Lecture Notes: Changing a Nanobody One Round at a Time Against a Bacterial HTH Domain

The target is an HTH cro/C1-type domain-containing protein from Bacteria.

Target sequence: MKDLNVAIDINKGMLGVINDMNELNFVDGIKTLNKLYGVTLKALARHTGINYSTLRCMCNTEDKCISNANCREAIQNLKVIYISK

Starting design, a nanobody (both chains are numbered sequentially as shown): QVQLQESGGGLVQPGGSLRLSCAASGFTIIEATIGWFRQAPGKEREFVAASAWFLGSTNYADSVKGRFTISTDNAKNTVYLQMNSLNSGDTAVYYCAAGHVGLTGPYRAERYAYWGQGTQVTVSS

Predicted structure:
Amino acid sequence: MKDLNVAIDINKGMLGVINDMNELNFVDGIKTLNKLYGVTLKALARHTGINYSTLRCMCNTEDKCISNANCREAIQNLKVIYISK
Amino acid sequence: QVQLQESGGGLVQPGGSLRLSCAASGFTIIEATIGWFRQAPGKEREFVAASAWFLGSTNYADSVKGRFTISTDNAKNTVYLQMNSLNSGDTAVYYCAAGHVGLTGPYRAERYAYWGQGTQVTVSS
Repeated sequence: MKDLNVAIDINKGMLGVINDMNELNFVDGIKTLNKLYGVTLKALARHTGINYSTLRCMCNTEDKCISNANCREAIQNLKVIYISK
Repeated sequence: QVQLQESGGGLVQPGGSLRLSCAASGFTIIEATIGWFRQAPGKEREFVAASAWFLGSTNYADSVKGRFTISTDNAKNTVYLQMNSLNSGDTAVYYCAAGHVGLTGPYRAERYAYWGQGTQVTVSS
């Protein structure tokens, strides 16, 4: 059976997540990019500037583990990489 | 091909309960956000509830919090909406929907790519 990813534009879905991210939903955004769209935690570490161990903590506990300012910076870094600059 | 089929609607008295089912095929429900919407005659379609299993999260419209519960049975590839304490304001056609809706979009019907045909729920004395 074809999965939903074939029937839905994956890039559009992933860009939608990144566009929706903010300090309040940051952990859900990271988990969605990792668990639904397959962006590895190592790639997220490179793209956001957040340490791999911190990202793993976020995914395992629901605790953001970083300041709101660092979340905003990480989100901006993701937008530069995945969305027009 | 992706399909969603709602069932479980019917006539119920005020204060009663009903469980709706949404059977999915063509994808697994853990791969998407599954939402419930409803539309009463002459009104716009309204968000009811959503489940994003891959996040472990559920969302509810304020009007149904505490009364409705969304749940999943992954083995049956089915999402349920348990509706308790029903009142006449809950009378509507209920739709199941699936999509990749982003983080702020579970309440936005336009974010859902696939829709069932709906099941009627009528609350009357």

Every structure and every change in binding described here was computed with a structure prediction model; nothing was measured in the lab.

Round 1. Scoring T28Q + A113S + Y114V suggested better binding to the target, so the trio became the new baseline. Position 28 is in the binder's CDR1, and 113 and 114 are near the end of its CDR3. The model had not settled on a trustworthy placement for the starting design, so there are no earlier contacts to compare. In the new model, Ser113 lightly met the target's Ala7 and Ile8, Val114 grazed Ala7, and Gln28 had no lasting contact. Contacts this thin do not explain the predicted gain, and the three swaps cannot be told apart.

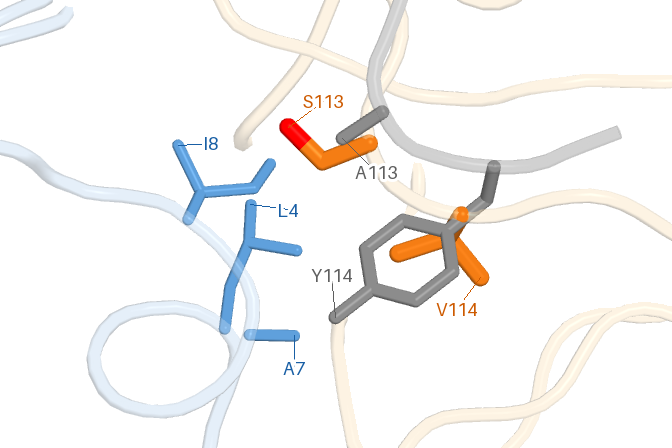
Close-up of Y114V and A113S near target residues Leu4, Ala7 and Ile8, with the old side chains in gray, the new ones in orange and the target's residues in blue. Dashes in these pictures mark polar contacts in a single prediction; some don't hold up in repeat predictions, and the text doesn't count them.

Round 2. Against the baseline, E31H + H100F likely lost on binding, and by a wide margin; the baseline stayed as it was. In CDR1, the binder's Glu31 had made only slight contact with the target's Leu4 and Leu36. In CDR3, His100 had done more, lying against Ile8, Leu36 and Tyr37 and hydrogen bonding to Tyr37. The variant had no reliable placement, so its new contacts cannot be read. One plausible reason is that phenylalanine, which has no polar group on its ring, could not replace histidine's hydrogen bond. The part played by E31H stays open.

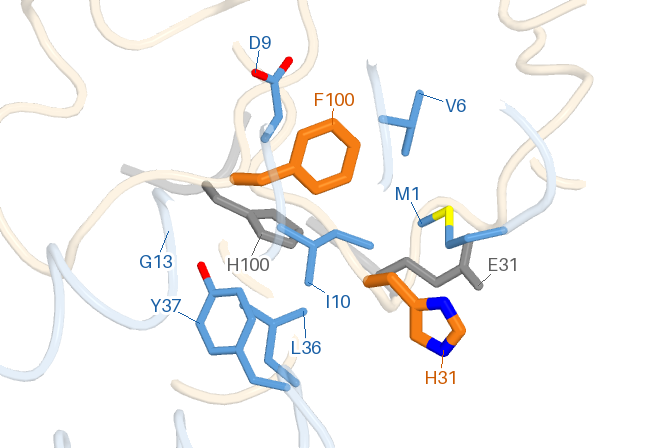
Close-up of H100F and E31H, with target residues including Val6, Asp9, Gly13, Leu36 and Tyr37.

Round 3. The binding outcome for G102I + V114Y, with the baseline as the point of comparison, was a predicted gain, and the pair was carried forward. Both positions are in CDR3, and the second swap restored the tyrosine of the starting design. Locally little changed: Gly102 had brushed the target's Val17 and Asp20, while Ile102 touched only Asp20, and residue 114 still just met Ala7. The larger change was a shift of the whole binder. Phe54 now lay against Lys31, and His100 moved onto Lys12 and Gly13. In exchange, Phe27 left Leu4, Leu55 left Lys31 and His100 left Leu36. The gain may come from this new arrangement, but the contacts do not show which swap caused it.

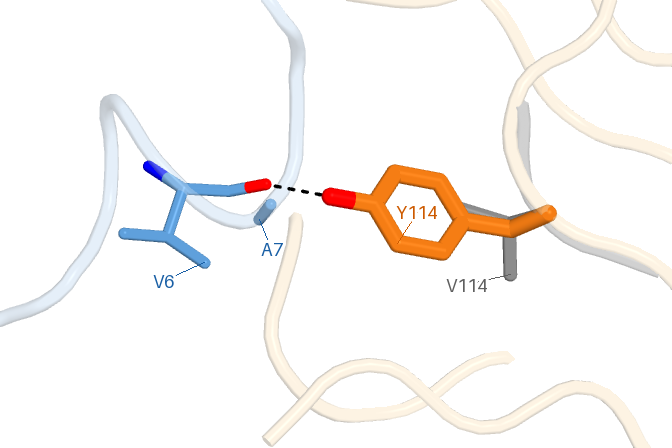
Close-up of V114Y near target residues Val6 and Ala7, with the old binder laid onto the new pose.

Round 4. Scoring R111H + Y114W suggested much poorer binding to the target, and the baseline was kept. The binder's Arg111, in CDR3, had formed a salt bridge with the target's Asp20; His111 made no lasting contact. At 114, tyrosine's faint touch on Ala7 became tryptophan's faint touch on Ile8. The binder also shifted, and Phe54 lost Lys31 while Val101 lost Thr32 and its backbone hydrogen bond to Tyr37. A likely contributor is the lost charge pairing, since histidine is mostly uncharged at neutral pH. Y114W was tested only in this pair, so its share is unknown.

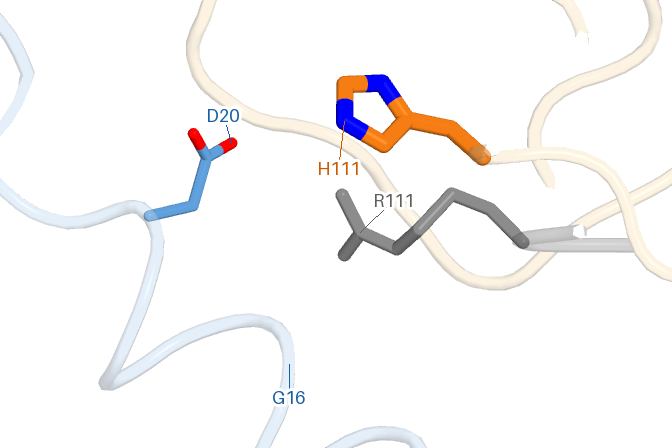
Close-up of R111H, with target residues Gly16 and Asp20.

Round 5. Against the baseline, L103G likely lost on binding, and heavily; the baseline did not change. The binder's Leu103, in CDR3, had nestled among the target's Val17, Asp20, Met21, Asn25 and Asp28, and its backbone had hydrogen bonded to Asp20. With glycine there, the model gave no dependable placement. This was a single swap, so the predicted loss belongs to it. The probable reason is simple: glycine has no side chain to fill the space leucine had occupied.

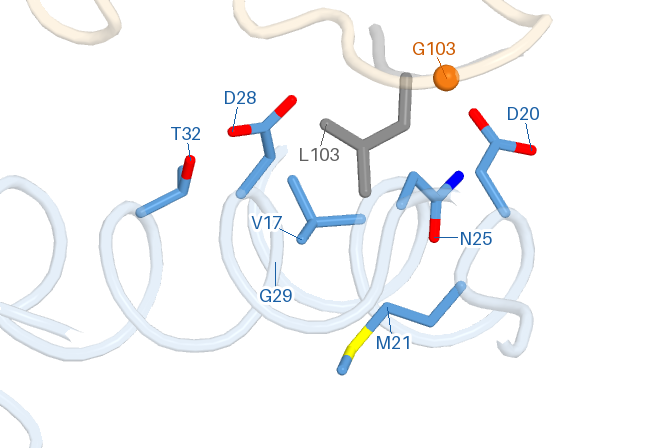
Close-up of L103G, with target residues including Val17, Asp20, Met21, Asn25 and Asp28.

Round 6. The binding outcome for E31G, with the baseline as the point of comparison, was a predicted gain, and the design with Gly31 became the new baseline. In CDR1, Glu31 had only skimmed the target's Ile8. Gly31 sat lightly beside Val6, Ala7, Ile8 and Leu36. Neighboring residues gained too: Gln28 now rested on Val6, and Tyr114 lay against Asp9 and hydrogen bonded to it. A reasonable inference is that glycine removed a charged, bulky side chain from a mostly nonpolar patch and let the surfaces come closer.

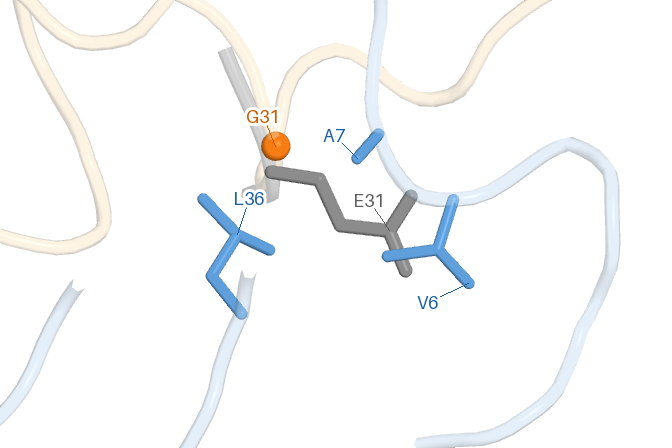
Close-up of E31G, with target residues Val6, Ala7 and Leu36.

Round 7. Scoring F27R + H100I suggested far poorer binding to the target, and the baseline stood. The binder's Phe27, in CDR1, had covered the target's Ile8. His100, in CDR3, had lain along Lys12, Gly13 and Gly16. The variant had no trustworthy placement. Arginine would put a positive charge where an aromatic ring had met a nonpolar isoleucine, which may have hurt. Because H100I came along with it, the predicted loss cannot be assigned to either swap.

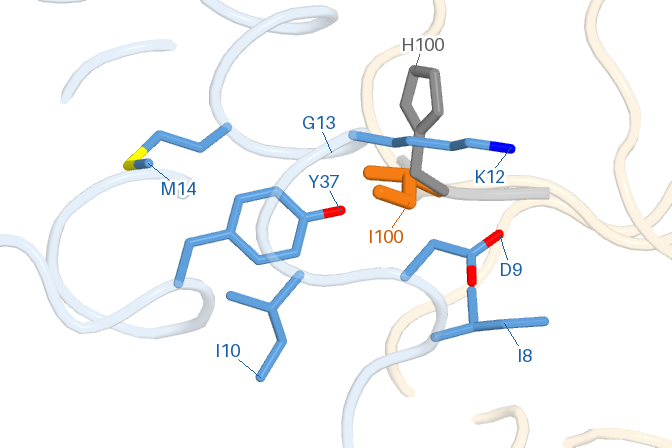
Close-up of H100I laid onto the earlier design's pose, with target residues including Ile8, Asp9, Lys12, Gly13 and Tyr37.

Round 8. Against the baseline, G31V + V101E likely lost on binding by a large margin, and neither swap was kept. Gly31 had made light contact with the target's Val6, Ala7, Ile8 and Leu36. Val101, in CDR3, had sat against Thr32 and Leu36, with a backbone hydrogen bond to Tyr37. No reliable placement came back for the variant. Glutamate's charge probably suited the nonpolar side chain of Leu36 poorly, though valine's extra bulk at 31 could also have contributed.

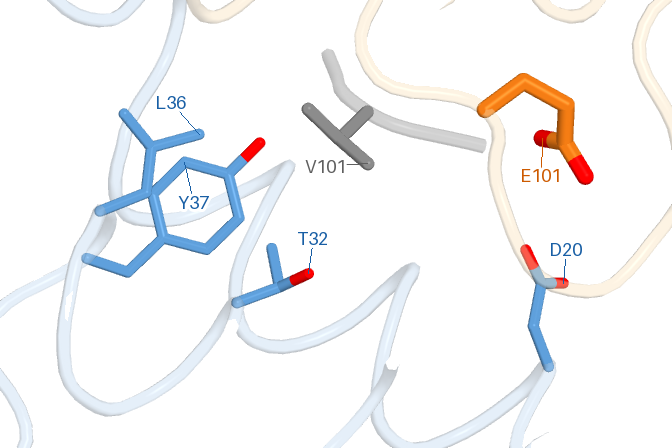
Close-up of V101E laid onto the earlier design's pose, with target residues Asp20, Thr32, Leu36 and Tyr37.

Round 9. The binding outcome for L103F, with the baseline as the point of comparison, was a large predicted loss, so leucine stayed. As in Round 5, the binder's Leu103 had been surrounded by the target's Val17, Asp20, Met21, Asn25 and Asp28, with its backbone hydrogen bonded to Asp20. The phenylalanine variant could not be placed with any confidence. Phenylalanine is also nonpolar, so greasiness alone did not seem to be enough here; its larger, rigid ring may not have fitted where leucine did.

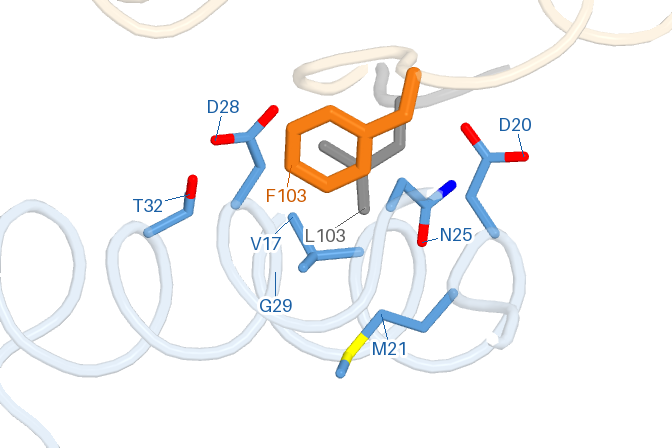
Close-up of L103F, with target residues including Val17, Asp20, Met21, Asn25 and Asp28.

Round 10. Scoring F27M + I30R + S113T suggested poorer binding to the target, and the baseline was retained. In CDR1, Met27 still covered the target's Ile8 as Phe27 had, while Arg30 lost the slight touch that Ile30 had made on Val6. In CDR3, Ser113 had hydrogen bonded to Asp9, but Thr113 made no lasting contact, and Tyr114 also let go of Asp9. The lost Asp9 contacts are a plausible cause. Threonine keeps serine's hydroxyl, however, so polarity alone does not explain them, and the three swaps remain entangled.

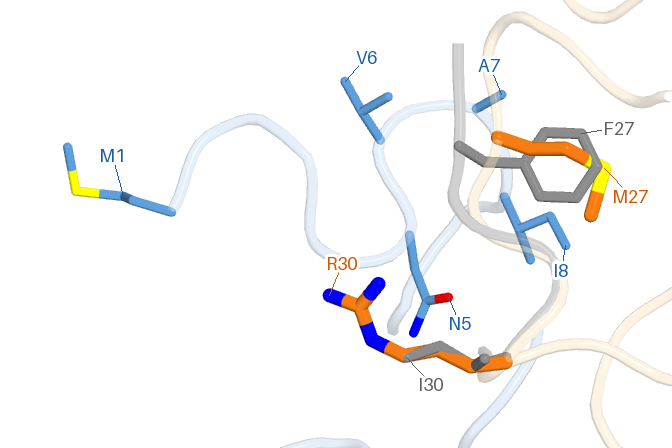
Close-up of F27M and I30R, with target residues including Asn5, Val6, Ala7 and Ile8.

Round 11. Against the baseline, I30P + A32K + A98L likely lost on binding, and badly; the baseline was unchanged. All three binder residues had made only slight contact: Ile30 with the target's Val6, and Ala32 and Ala98 with Ile8. The variant had no dependable placement. Lysine's charge beside nonpolar Ile8 is one possible reason, but nothing here separates it from the other two swaps.

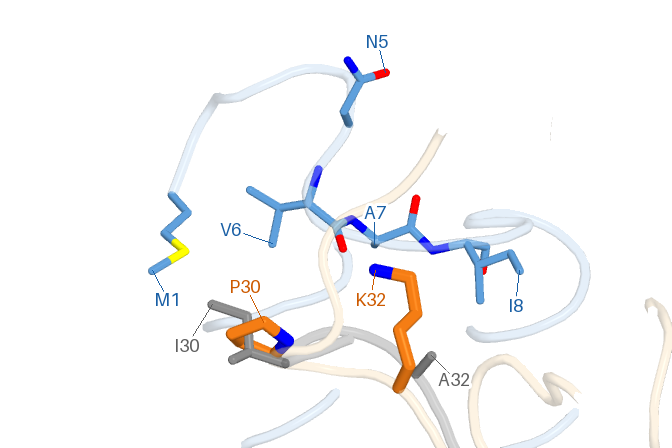
Close-up of A32K and I30P laid onto the earlier design's pose, with target residues including Asn5, Val6, Ala7 and Ile8.

Round 12. The binding outcome for A32L + L103G, with the baseline as the point of comparison, was a large predicted loss, and the pair was dropped. Ala32 had lightly touched the target's Ile8, and Leu103 had kept its full set of neighbors around Val17, Asp20, Met21, Asn25 and Asp28. Again the model offered no trustworthy placement. L103G had already lost heavily by itself in Round 5, so the missing leucine side chain could account for this result. Whether A32L helped or hurt cannot be told.

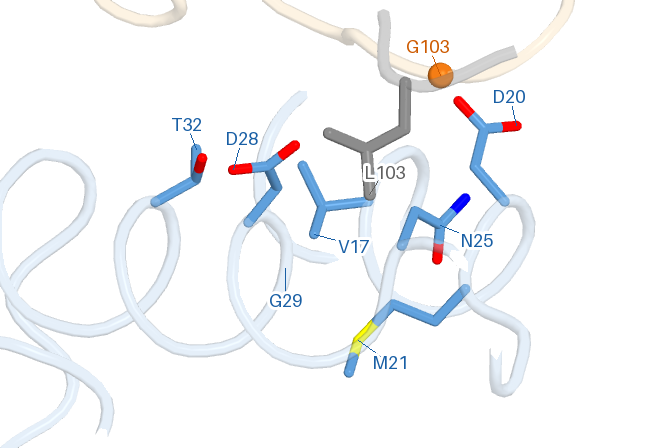
Close-up of L103G laid onto the earlier design's pose, with target residues including Val17, Asp20, Met21, Asn25 and Asp28.

Round 13. Scoring I30K suggested poorer binding to the target, and Ile30 was kept. This CDR1 swap was made alone. Ile30 had lightly met the target's Val6, and Lys30 made no lasting contact. Losses also appeared in CDR3: His100 came away from Lys12, and the backbone hydrogen bonds from Val101 to Tyr37 and from Thr104 to Asp20 disappeared. A charged lysine is probably a poor partner for nonpolar Val6, but the contacts do not explain why the more distant ones were lost.

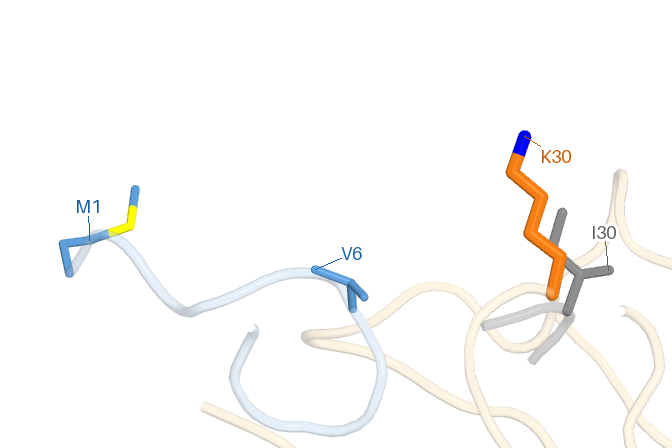
Close-up of I30K, with target residues Met1 and Val6.

Round 14. Against the baseline, S113A likely lost on binding by a wide margin, and serine stayed. The binder's Ser113 had hydrogen bonded to the target's Asp9, whereas Ala113 made no lasting contact. With only one swap, the comparison is clean: alanine lacks the hydroxyl, so it could not make that bond. The predicted drop still looks large for one hydrogen bond, and the contacts do not account for the rest.

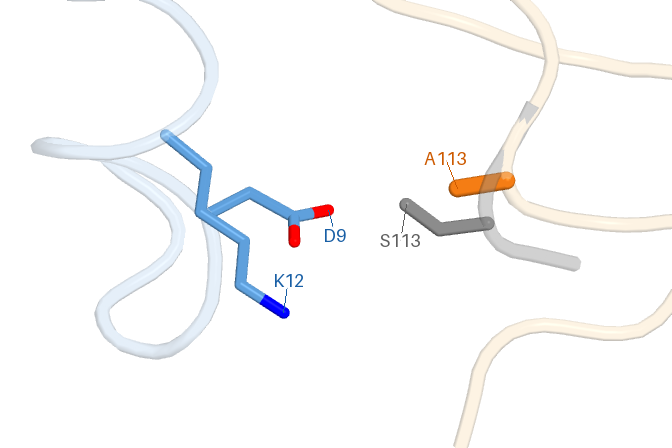
Close-up of S113A, with target residues Asp9 and Lys12.

Round 15. The binding outcome for F54Y + L103Q, with the baseline as the point of comparison, was a large predicted loss, and the baseline held. Phe54, in CDR2, had spread over the target's Lys31, Thr32, Lys35 and Leu36, while Leu103 had its usual neighbors and its backbone bond to Asp20. The variant could not be placed reliably. Glutamine is close to leucine in size but polar, which may have suited this partly nonpolar site badly. The effect of F54Y was not isolated.

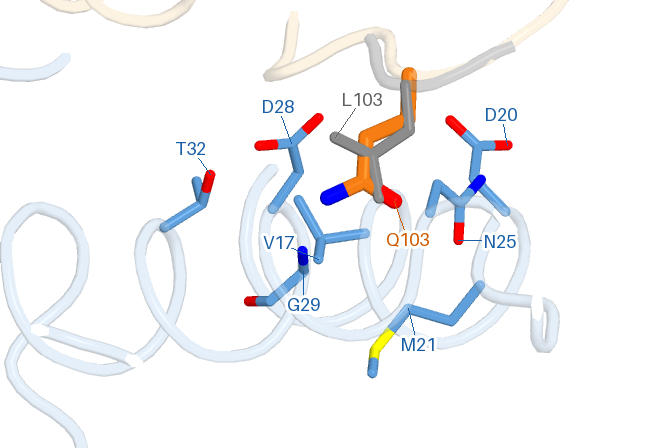
Close-up of L103Q laid onto the earlier design's pose, with target residues including Val17, Asp20, Met21, Asn25 and Asp28.

Round 16. Scoring G26A suggested essentially unchanged binding to the target, so the swap was not carried forward. At the start of CDR1, Gly26 had lightly touched the target's Asn5; Ala26 did the same and also brushed Leu4. One added methyl group at the edge of the contact area probably changed too little to matter.

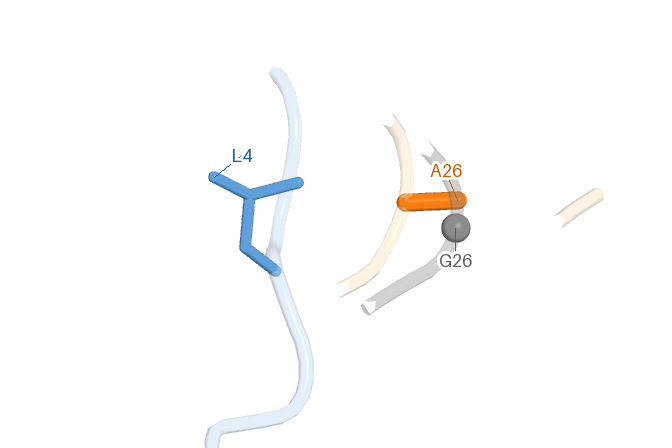
Close-up of G26A, with target residue Leu4.

The best design overall was the baseline set in Round 6. It differs from the start by T28Q, E31G, G102I and A113S, and its predicted binding is far better than the starting design's, although the modelled interface is only moderately confident.

Final design: QVQLQESGGGLVQPGGSLRLSCAASGFQIIGATIGWFRQAPGKEREFVAASAWFLGSTNYADSVKGRFTISTDNAKNTVYLQMNSLNSGDTAVYYCAAGHVILTGPYRAERYSYWGQGTQVTVSS

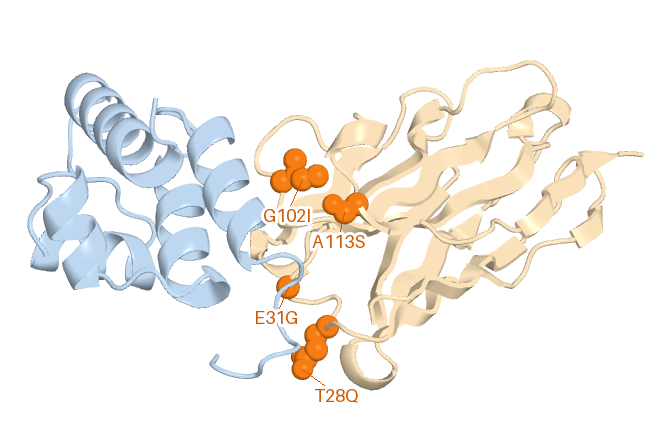
The whole final complex, with the target in pale blue, the binder in pale orange and the side chains that differ from the start shown as orange spheres.

What does this target want from a binder? The predictions favor a CDR3 that supplies most of the grip. Position 103 has the clearest case: leucine was favored over glycine and phenylalanine in single swaps, and glutamine lost as part of a pair. The site around Val17, Asp20, Met21, Asn25 and Asp28 seems to want a nonpolar side chain of about leucine's size. At 113, serine was favored over alanine in a single swap, in keeping with its hydrogen bond to Asp9; threonine lost only within a trio.

Other preferences are less certain because the swaps came together. The models favor keeping Arg111 to pair with Asp20, His100 along Lys12, Gly13 and Gly16, and Val101 beside Thr32 and Leu36. Tyr114 reaches Asp9 in the final model, yet valine there was also part of a winning trio. In CDR2, Phe54 covers Lys31, Thr32, Lys35 and Leu36, and its only replacement, tyrosine, was tested alongside a swap at 103.

CDR1 faces the mostly nonpolar stretch from Val6 to Ile8. There the predictions favor Phe27 on Ile8, a nonpolar residue at 30 and a small glycine at 31. Position 26 appears to tolerate either glycine or alanine. The main things to avoid are a positive charge at 30, where lysine lost by itself and arginine lost in a trio, and any change to Leu103 that removes its bulk, enlarges it or makes it polar.